Nanobody variants against a bacterial DUF2283 domain-containing protein

A tyrosine on one strand of the target, a bacterial DUF2283 domain-containing protein, meets three side chains of the starting nanobody. Around it lie other aromatic residues, several serines and a group of aspartates.

Target sequence: MKFHYYPETDSLYISLLDQPSVDSQEVADGIVLDFDAAGRLVGLDIDHASQTVDLSRLEASSLPIASLSLARDAAA

Starting nanobody: QVQLQESGGGLVQAGGSLRLSCTTSGFTSDIKIISWFRQAPGEEREFVGAIYLRDGNTDYADSVKGRFTISRDNAKNTFYLQMNSLKTEDTAVYYCAATEIPGVPPDRAKRYGYWGQGTQVTVSS

Modelled complex:
Amino acid sequence: MKFHYYPETDSLYISLLDQPSVDSQEVADGIVLDFDAAGRLVGLDIDHASQTVDLSRLEASSLPIASLSLARDAAA
Amino acid sequence: QVQLQESGGGLVQAGGSLRLSCTTSGFTSDIKIISWFRQAPGEEREFVGAIYLRDGNTDYADSVKGRFTISRDNAKNTFYLQMNSLKTEDTAVYYCAATEIPGVPPDRAKRYGYWGQGTQVTVSS
Repeated sequence: MKFHYYPETDSLYISLLDQPSVDSQEVADGIVLDFDAAGRLVGLDIDHASQTVDLSRLEASSLPIASLSLARDAAA
Repeated sequence: QVQLQESGGGLVQAGGSLRLSCTTSGFTSDIKIISWFRQAPGEEREFVGAIYLRDGNTDYADSVKGRFTISRDNAKNTFYLQMNSLKTEDTAVYYCAATEIPGVPPDRAKRYGYWGQGTQVTVSS
């Protein structure tokens, strides 16, 4: 699972699966879901992310991940 | 550091052909899609076509389908846009762009984090 924040547009992309999408649905204003050929959700595209989600804090409980990595871009 | 540079633009008569190049450097395995976009003066940027680095599959805008072909030369770190049967409405600045997001639709320009500087293509009647 990868989080991509775009400061220029205040948008957040969340990659769930490492697969191409073939279909997309806007499920709410500024929230688009991307699906692969098997109908699986591969990503979420969220506009105006600072107005929709709390970007200052990320919490996870009972998440069965092997590793966590945070990359800092100096001025991307 | 990822960099892209377009070349091969110029003046061409309608019905003619032109091949653009996108020379890449600093690519990592995280780059998933290379796409071509174009922008005419006073217009919004338009998707032209994409190539998926995973399997080499391509996708094209309806306006160029059957006339334009994207290919890659792994030995030269270069992607090509072969443009055939050119029309005056193909006149634009052409950009190559790259994204690390495998699941984003290839025409969603705002999810491309790396862009070339552009090359001018002018099609005269």

That tyrosine is target Y13, and its partners are I101, V104 and R111 in the binder's CDR3 loop. Numbering runs sequentially along each chain and follows no antibody scheme. Every structure and outcome here is computed, and none comes from an experiment. Each step edits the working design, meaning the best binder so far.

Step 1. P102->E + G103->W alters CDR3, where the proline rests against target D18 and the glycine backbone hydrogen-bonds to target S21. The variant scores below the starting design and is dropped. It has no reliable pose, so its contacts are unknown. Either an acid near D18 or a large ring in place of glycine could be responsible.

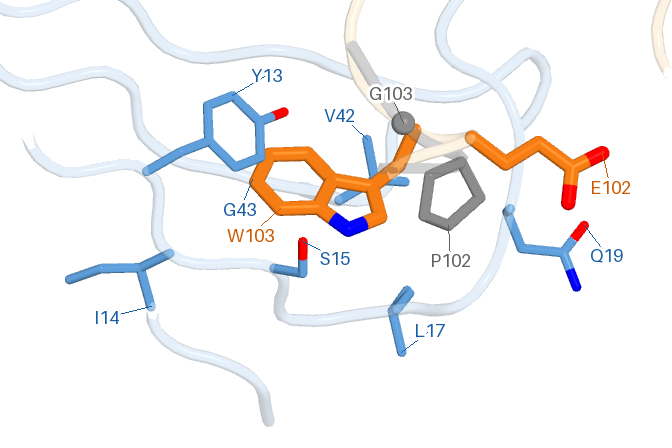
P102->E + G103->W laid onto the earlier pose near target Y13, S15, Q19 and V42, with old side chains gray, new ones orange and target residues blue. Throughout, dashed lines are the polar contacts of just the one model drawn; the text counts only contacts that most of the models share.

Step 2. Y52->I + P102->F replaces a CDR2 tyrosine lying against target P20 and the proline beside target D18. Predicted binding is weaker, and neither edit is kept. The model cannot place this binder with confidence, and the effects of the two edits cannot be separated.

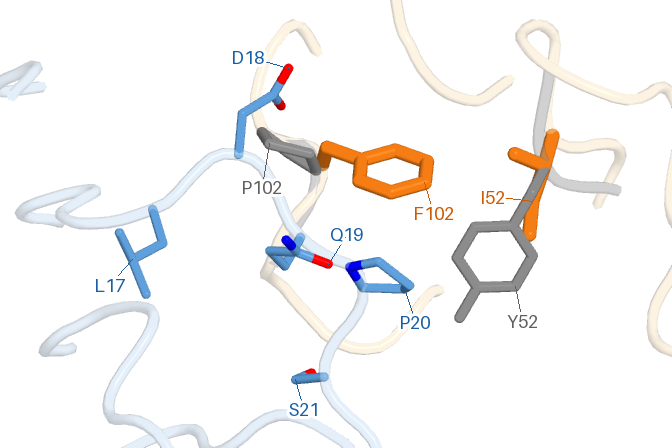
Y52->I + P102->F beside target D18, Q19 and P20.

Step 3. R54->F + G103->L exchanges a CDR2 arginine hydrogen-bonded to target Q19 and the glycine bonded to target S21. The pair is predicted to destabilize the complex and is set aside. With no dependable pose, a lost polar contact and crowding at binder position 103 both remain possible causes.

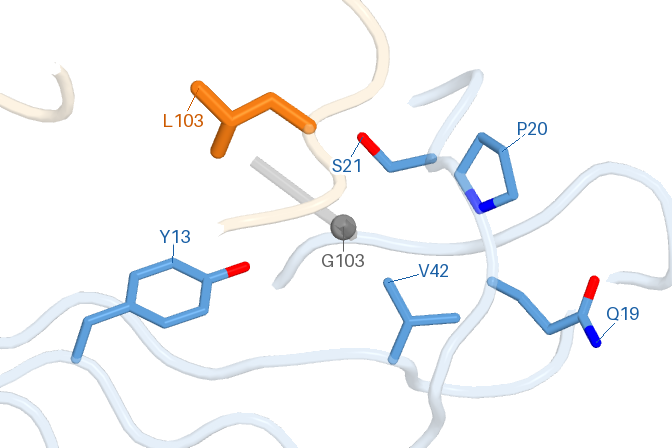
G103->L laid onto the earlier pose near target Y13, S21 and V42.

Step 4. R111->K changes a CDR3 arginine that lies against target Y6 and Y13, hydrogen-bonds to S11 and forms salt bridges with D45 and D47. Predicted binding is about the same, so the working design stays. Lysine keeps all these partners except D47 and adds a backbone hydrogen bond to Y6, while binder R108 gains a hydrogen bond to target S24. Either long, positive side chain seems to suit this patch of rings and acids.

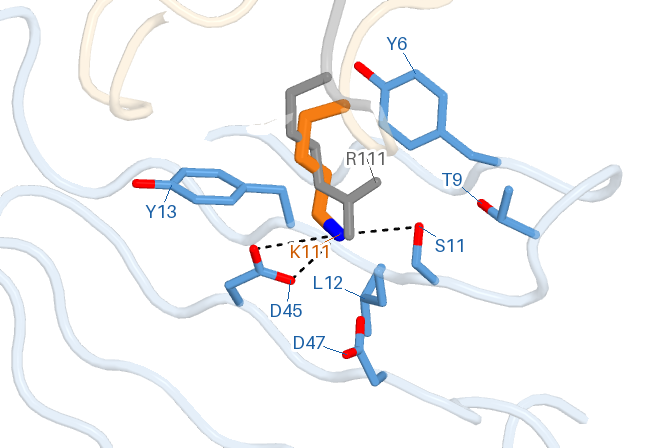
R111->K among target Y6, S11, Y13, D45 and D47.

Step 5. K32->A trims a CDR1 lysine that only grazes target D18. The variant scores about level with the working design and is not adopted. Alanine makes no lasting contact, and binder I101 loses its packing against target Y6. The lysine appears to contribute little here.

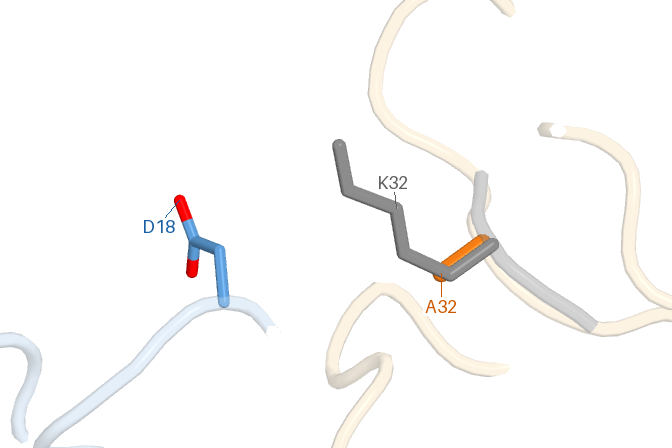
K32->A near target D18.

Step 6. P102->L + R111->K edits the proline against target D18 and the arginine bridging target D45 and D47. The pair is predicted to stabilize the complex and enters the working design. Leucine spreads over target D18, Q19 and P20. The lysine engages target Y6, S11, Y13 and D45, and binder K110 now touches target T9. Since R111->K alone is neutral, the gain probably comes from leucine covering more of the target loop.

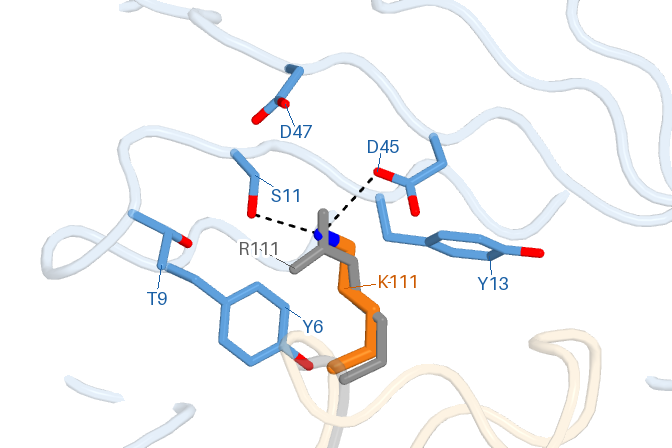
R111->K with target Y6, T9, S11, Y13 and D45.

Step 7. E100->Y + P105->Y puts two tyrosines into CDR3, where the glutamate brushes target H4 and the proline sits against target D34. This scores below the working design and is discarded. No trustworthy pose emerges. Proline restricts the backbone, so its loss may loosen the loop, although either edit could be the cause.

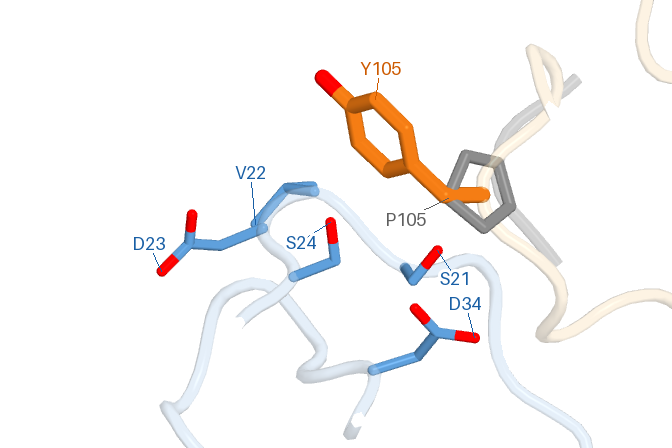
P105->Y near target S21, S24 and D34.

Step 8. T99->M + P105->K replaces a CDR3 threonine in marginal contact with target Y6, along with the same proline on target D34. Predicted binding is weaker, and the working design stands. The binder's placement is uncertain here too. Both pairs that remove P105 lose ground, which suggests a role for the proline without isolating it.

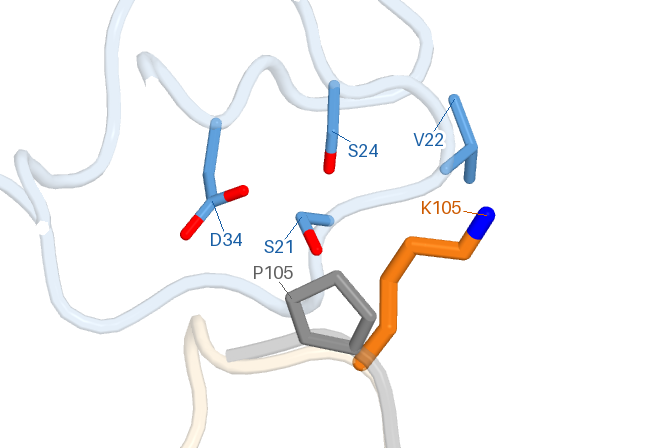
P105->K near target V22, S24 and D34.

Step 9. G103->N adds an amide side chain to the glycine, whose backbone now hydrogen-bonds to target Y13 and S21. The edit is predicted to destabilize the complex and is rejected. There is no reliable pose to explain why. Asparagine may be too large for the space, or the loop may favor a shape that glycine adopts more easily.

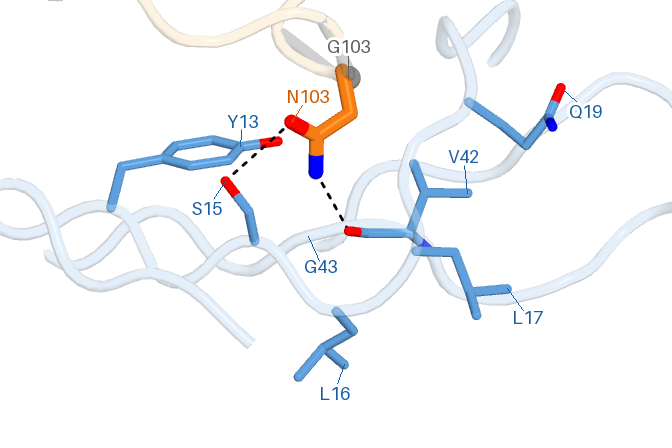
G103->N among target Y13, S15, L17 and V42.

Step 10. R54->S shortens the CDR2 arginine, which in the working design only skims target D18, Q19 and P20. Predicted binding hardly changes, and arginine stays. Serine has no persistent target contact, while binder R108 picks up a hydrogen bond to target S24. Binder position 54 looks peripheral.

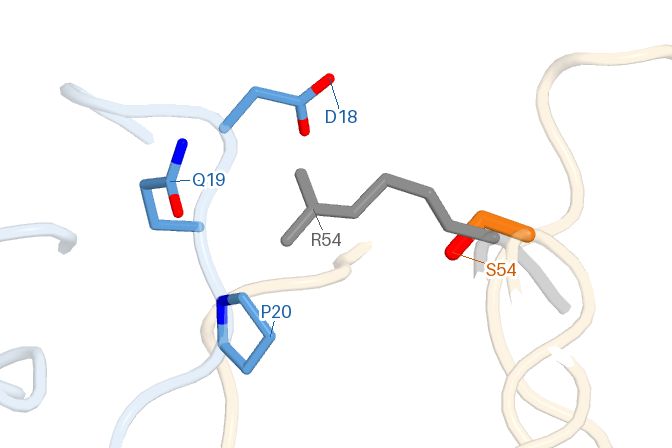
R54->S beside target D18, Q19 and P20.

Step 11. G103->S places a hydroxyl side chain on the glycine held by backbone bonds to target Y13 and S21. The variant scores above the working design and replaces it. Serine keeps both backbone bonds, adds side-chain hydrogen bonds to target Y13 and S15, and nestles against V42. Binder R108 gains the bond to target S24, while binder I101 loses contact with target Y6. The likely explanation is a tight, partly polar space that admits serine but not asparagine.

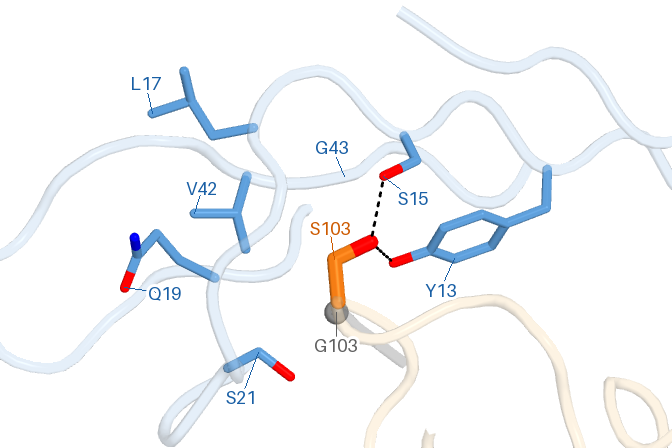
G103->S among target Y13, S15, S21 and V42.

Step 12. L102->W + K111->L changes the leucine on target D18, Q19 and P20 and the lysine engaging target Y6, S11, Y13 and D45. Predicted binding is much weaker, so both edits are dropped. Tryptophan touches the same three loop residues. The new leucine keeps the tyrosine contacts but loses the S11 hydrogen bond and D45 salt bridge. Those polar losses are the likelier cause, even though binder K110 now pairs with D45, but a cost from tryptophan cannot be excluded.

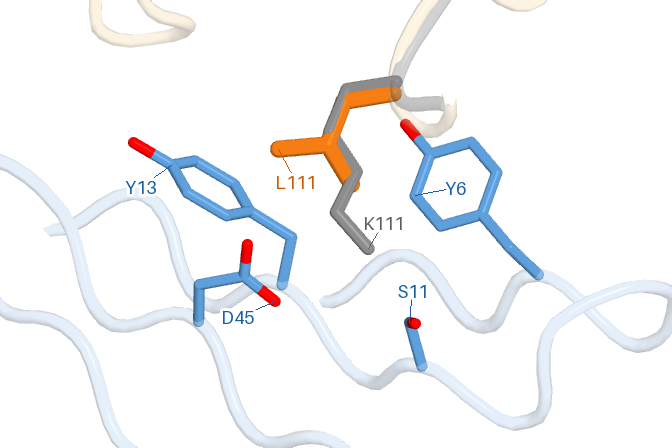
K111->L with target Y6, S11, Y13 and D45.

Step 13. E100->W swaps a glutamate that now scarcely reaches target K2 for a large aromatic residue. Predicted binding is stronger, and the edit is carried forward. Tryptophan lies against target K2 and A76 and hydrogen-bonds to the backbone of A75, while its own backbone bonds to K2 and the backbone of A76. It probably helps by extending the interface to both ends of the target chain.

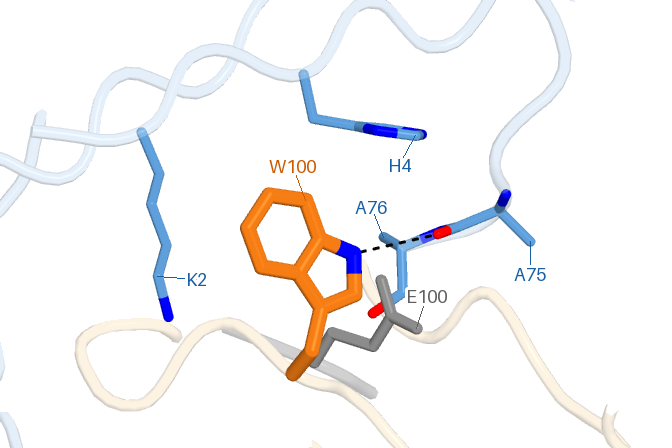
E100->W with target K2, H4, A75 and A76.

Step 14. K111->Y replaces the lysine that spans target Y6 and Y13 and bonds to S11 and D45. The variant scores below the working design and is not kept. Tyrosine still meets both rings and hydrogen-bonds to D45, but it has no charge for a salt bridge. Binder K110 takes up S11 and D45, while binder R108 loses its bonds to target S24, D34 and D45. The cost seems to spread through the surrounding polar network.

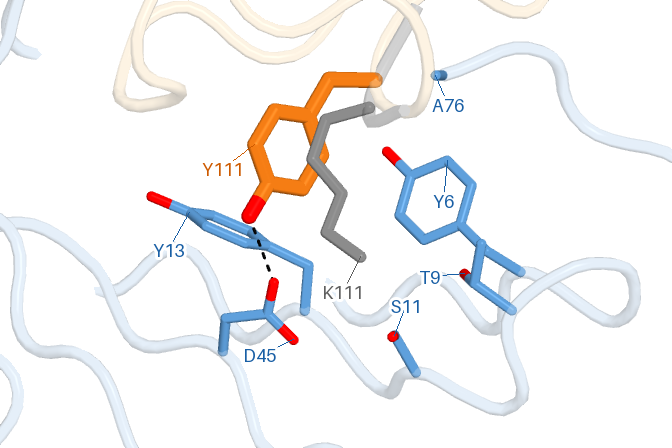
K111->Y with target Y6, S11, Y13 and D45.

Step 15. S103->K puts a long, charged chain in place of the serine contacting target Y13, S15, S21 and V42. It is predicted to destabilize the complex greatly, and serine stays. No convincing pose is found. Lysine presumably neither fits the space nor reproduces the short hydroxyl's bonds.

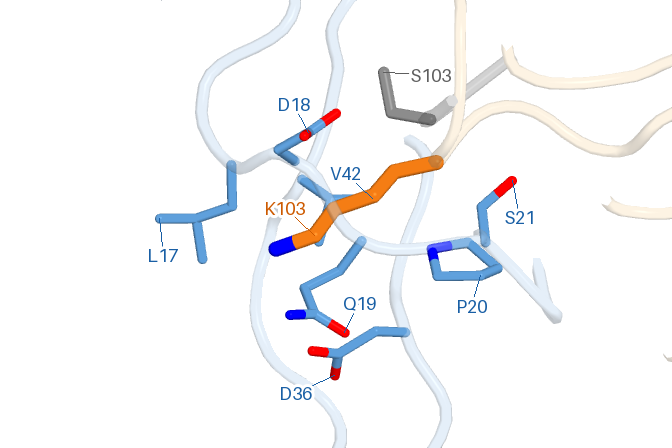
S103->K laid onto the earlier pose near target L17, Q19, S21 and V42.

Step 16. K111->V substitutes a short, branched residue for the lysine reaching target Y6, S11, Y13 and D45. The result scores far below the working design and is discarded. Valine retains only Y6, and binder Y114 loses contact with target A75. Binder K110 again pairs with D45, apparently without compensating. Valine likely lacks both the reach and the charge suited to this patch.

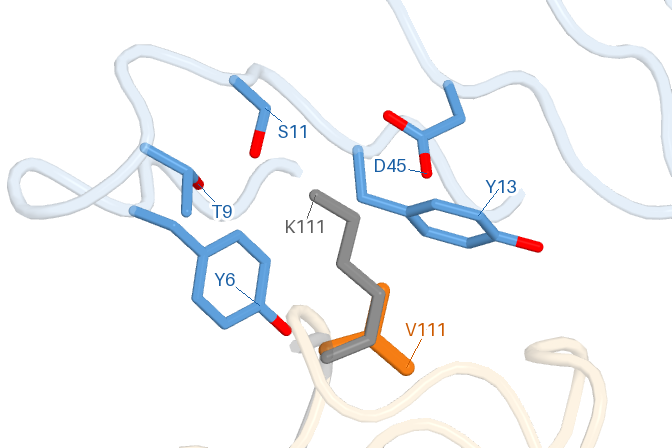
K111->V with target Y6, S11, Y13 and D45.

Step 17. S103->M brings a flexible, nonpolar chain to the position where serine bonds to target Y13, S15 and S21 and touches V42. Predicted binding is much weaker, leaving the working design unchanged. The pose is too uncertain to show contacts. Because uncharged methionine fares as poorly as lysine, excess size and the missing hydroxyl are more plausible causes than charge alone.

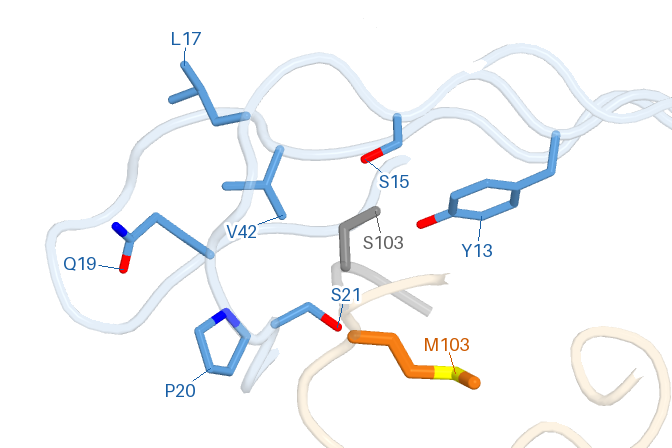
S103->M laid onto the earlier pose near target Y13, S15, S21 and V42.

The best design overall is that of step 13, which carries E100->W + P102->L + G103->S + R111->K. It scores far above the start, and its interface is predicted with moderate confidence.

Final nanobody: QVQLQESGGGLVQAGGSLRLSCTTSGFTSDIKIISWFRQAPGEEREFVGAIYLRDGNTDYADSVKGRFTISRDNAKNTFYLQMNSLKTEDTAVYYCAATWILSVPPDRAKKYGYWGQGTQVTVSS

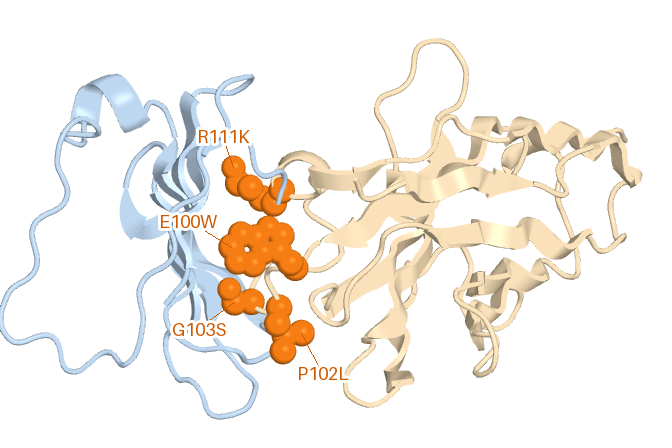
The whole final complex, with the target pale blue, the binder pale orange and the side chains that differ from the start as orange spheres.

The predictions favor a binder whose CDR3 carries the interface around target Y13. At binder position 103 they prefer a small hydroxyl that bonds to target Y13 and S15. At binder position 111 they prefer lysine or arginine, long enough to cross target Y6 and Y13 and charged to pair with D45. Tryptophan at binder position 100 engages the target's chain ends, and leucine at 102 covers the target loop from D18 to P20. Binder I101 and V104 against target Y13, and binder R108 between target D34 and D45, also support the modelled interface, though no edit tests them.

The predictions disfavor side chains larger than serine at binder position 103 and uncharged ones at 111, especially a short aliphatic one. Keeping binder P105 looks prudent, although that evidence comes only from paired edits. Binder K32 and R54 both pair with target D18 in the final model, but shortening either in earlier designs leaves predicted binding about the same.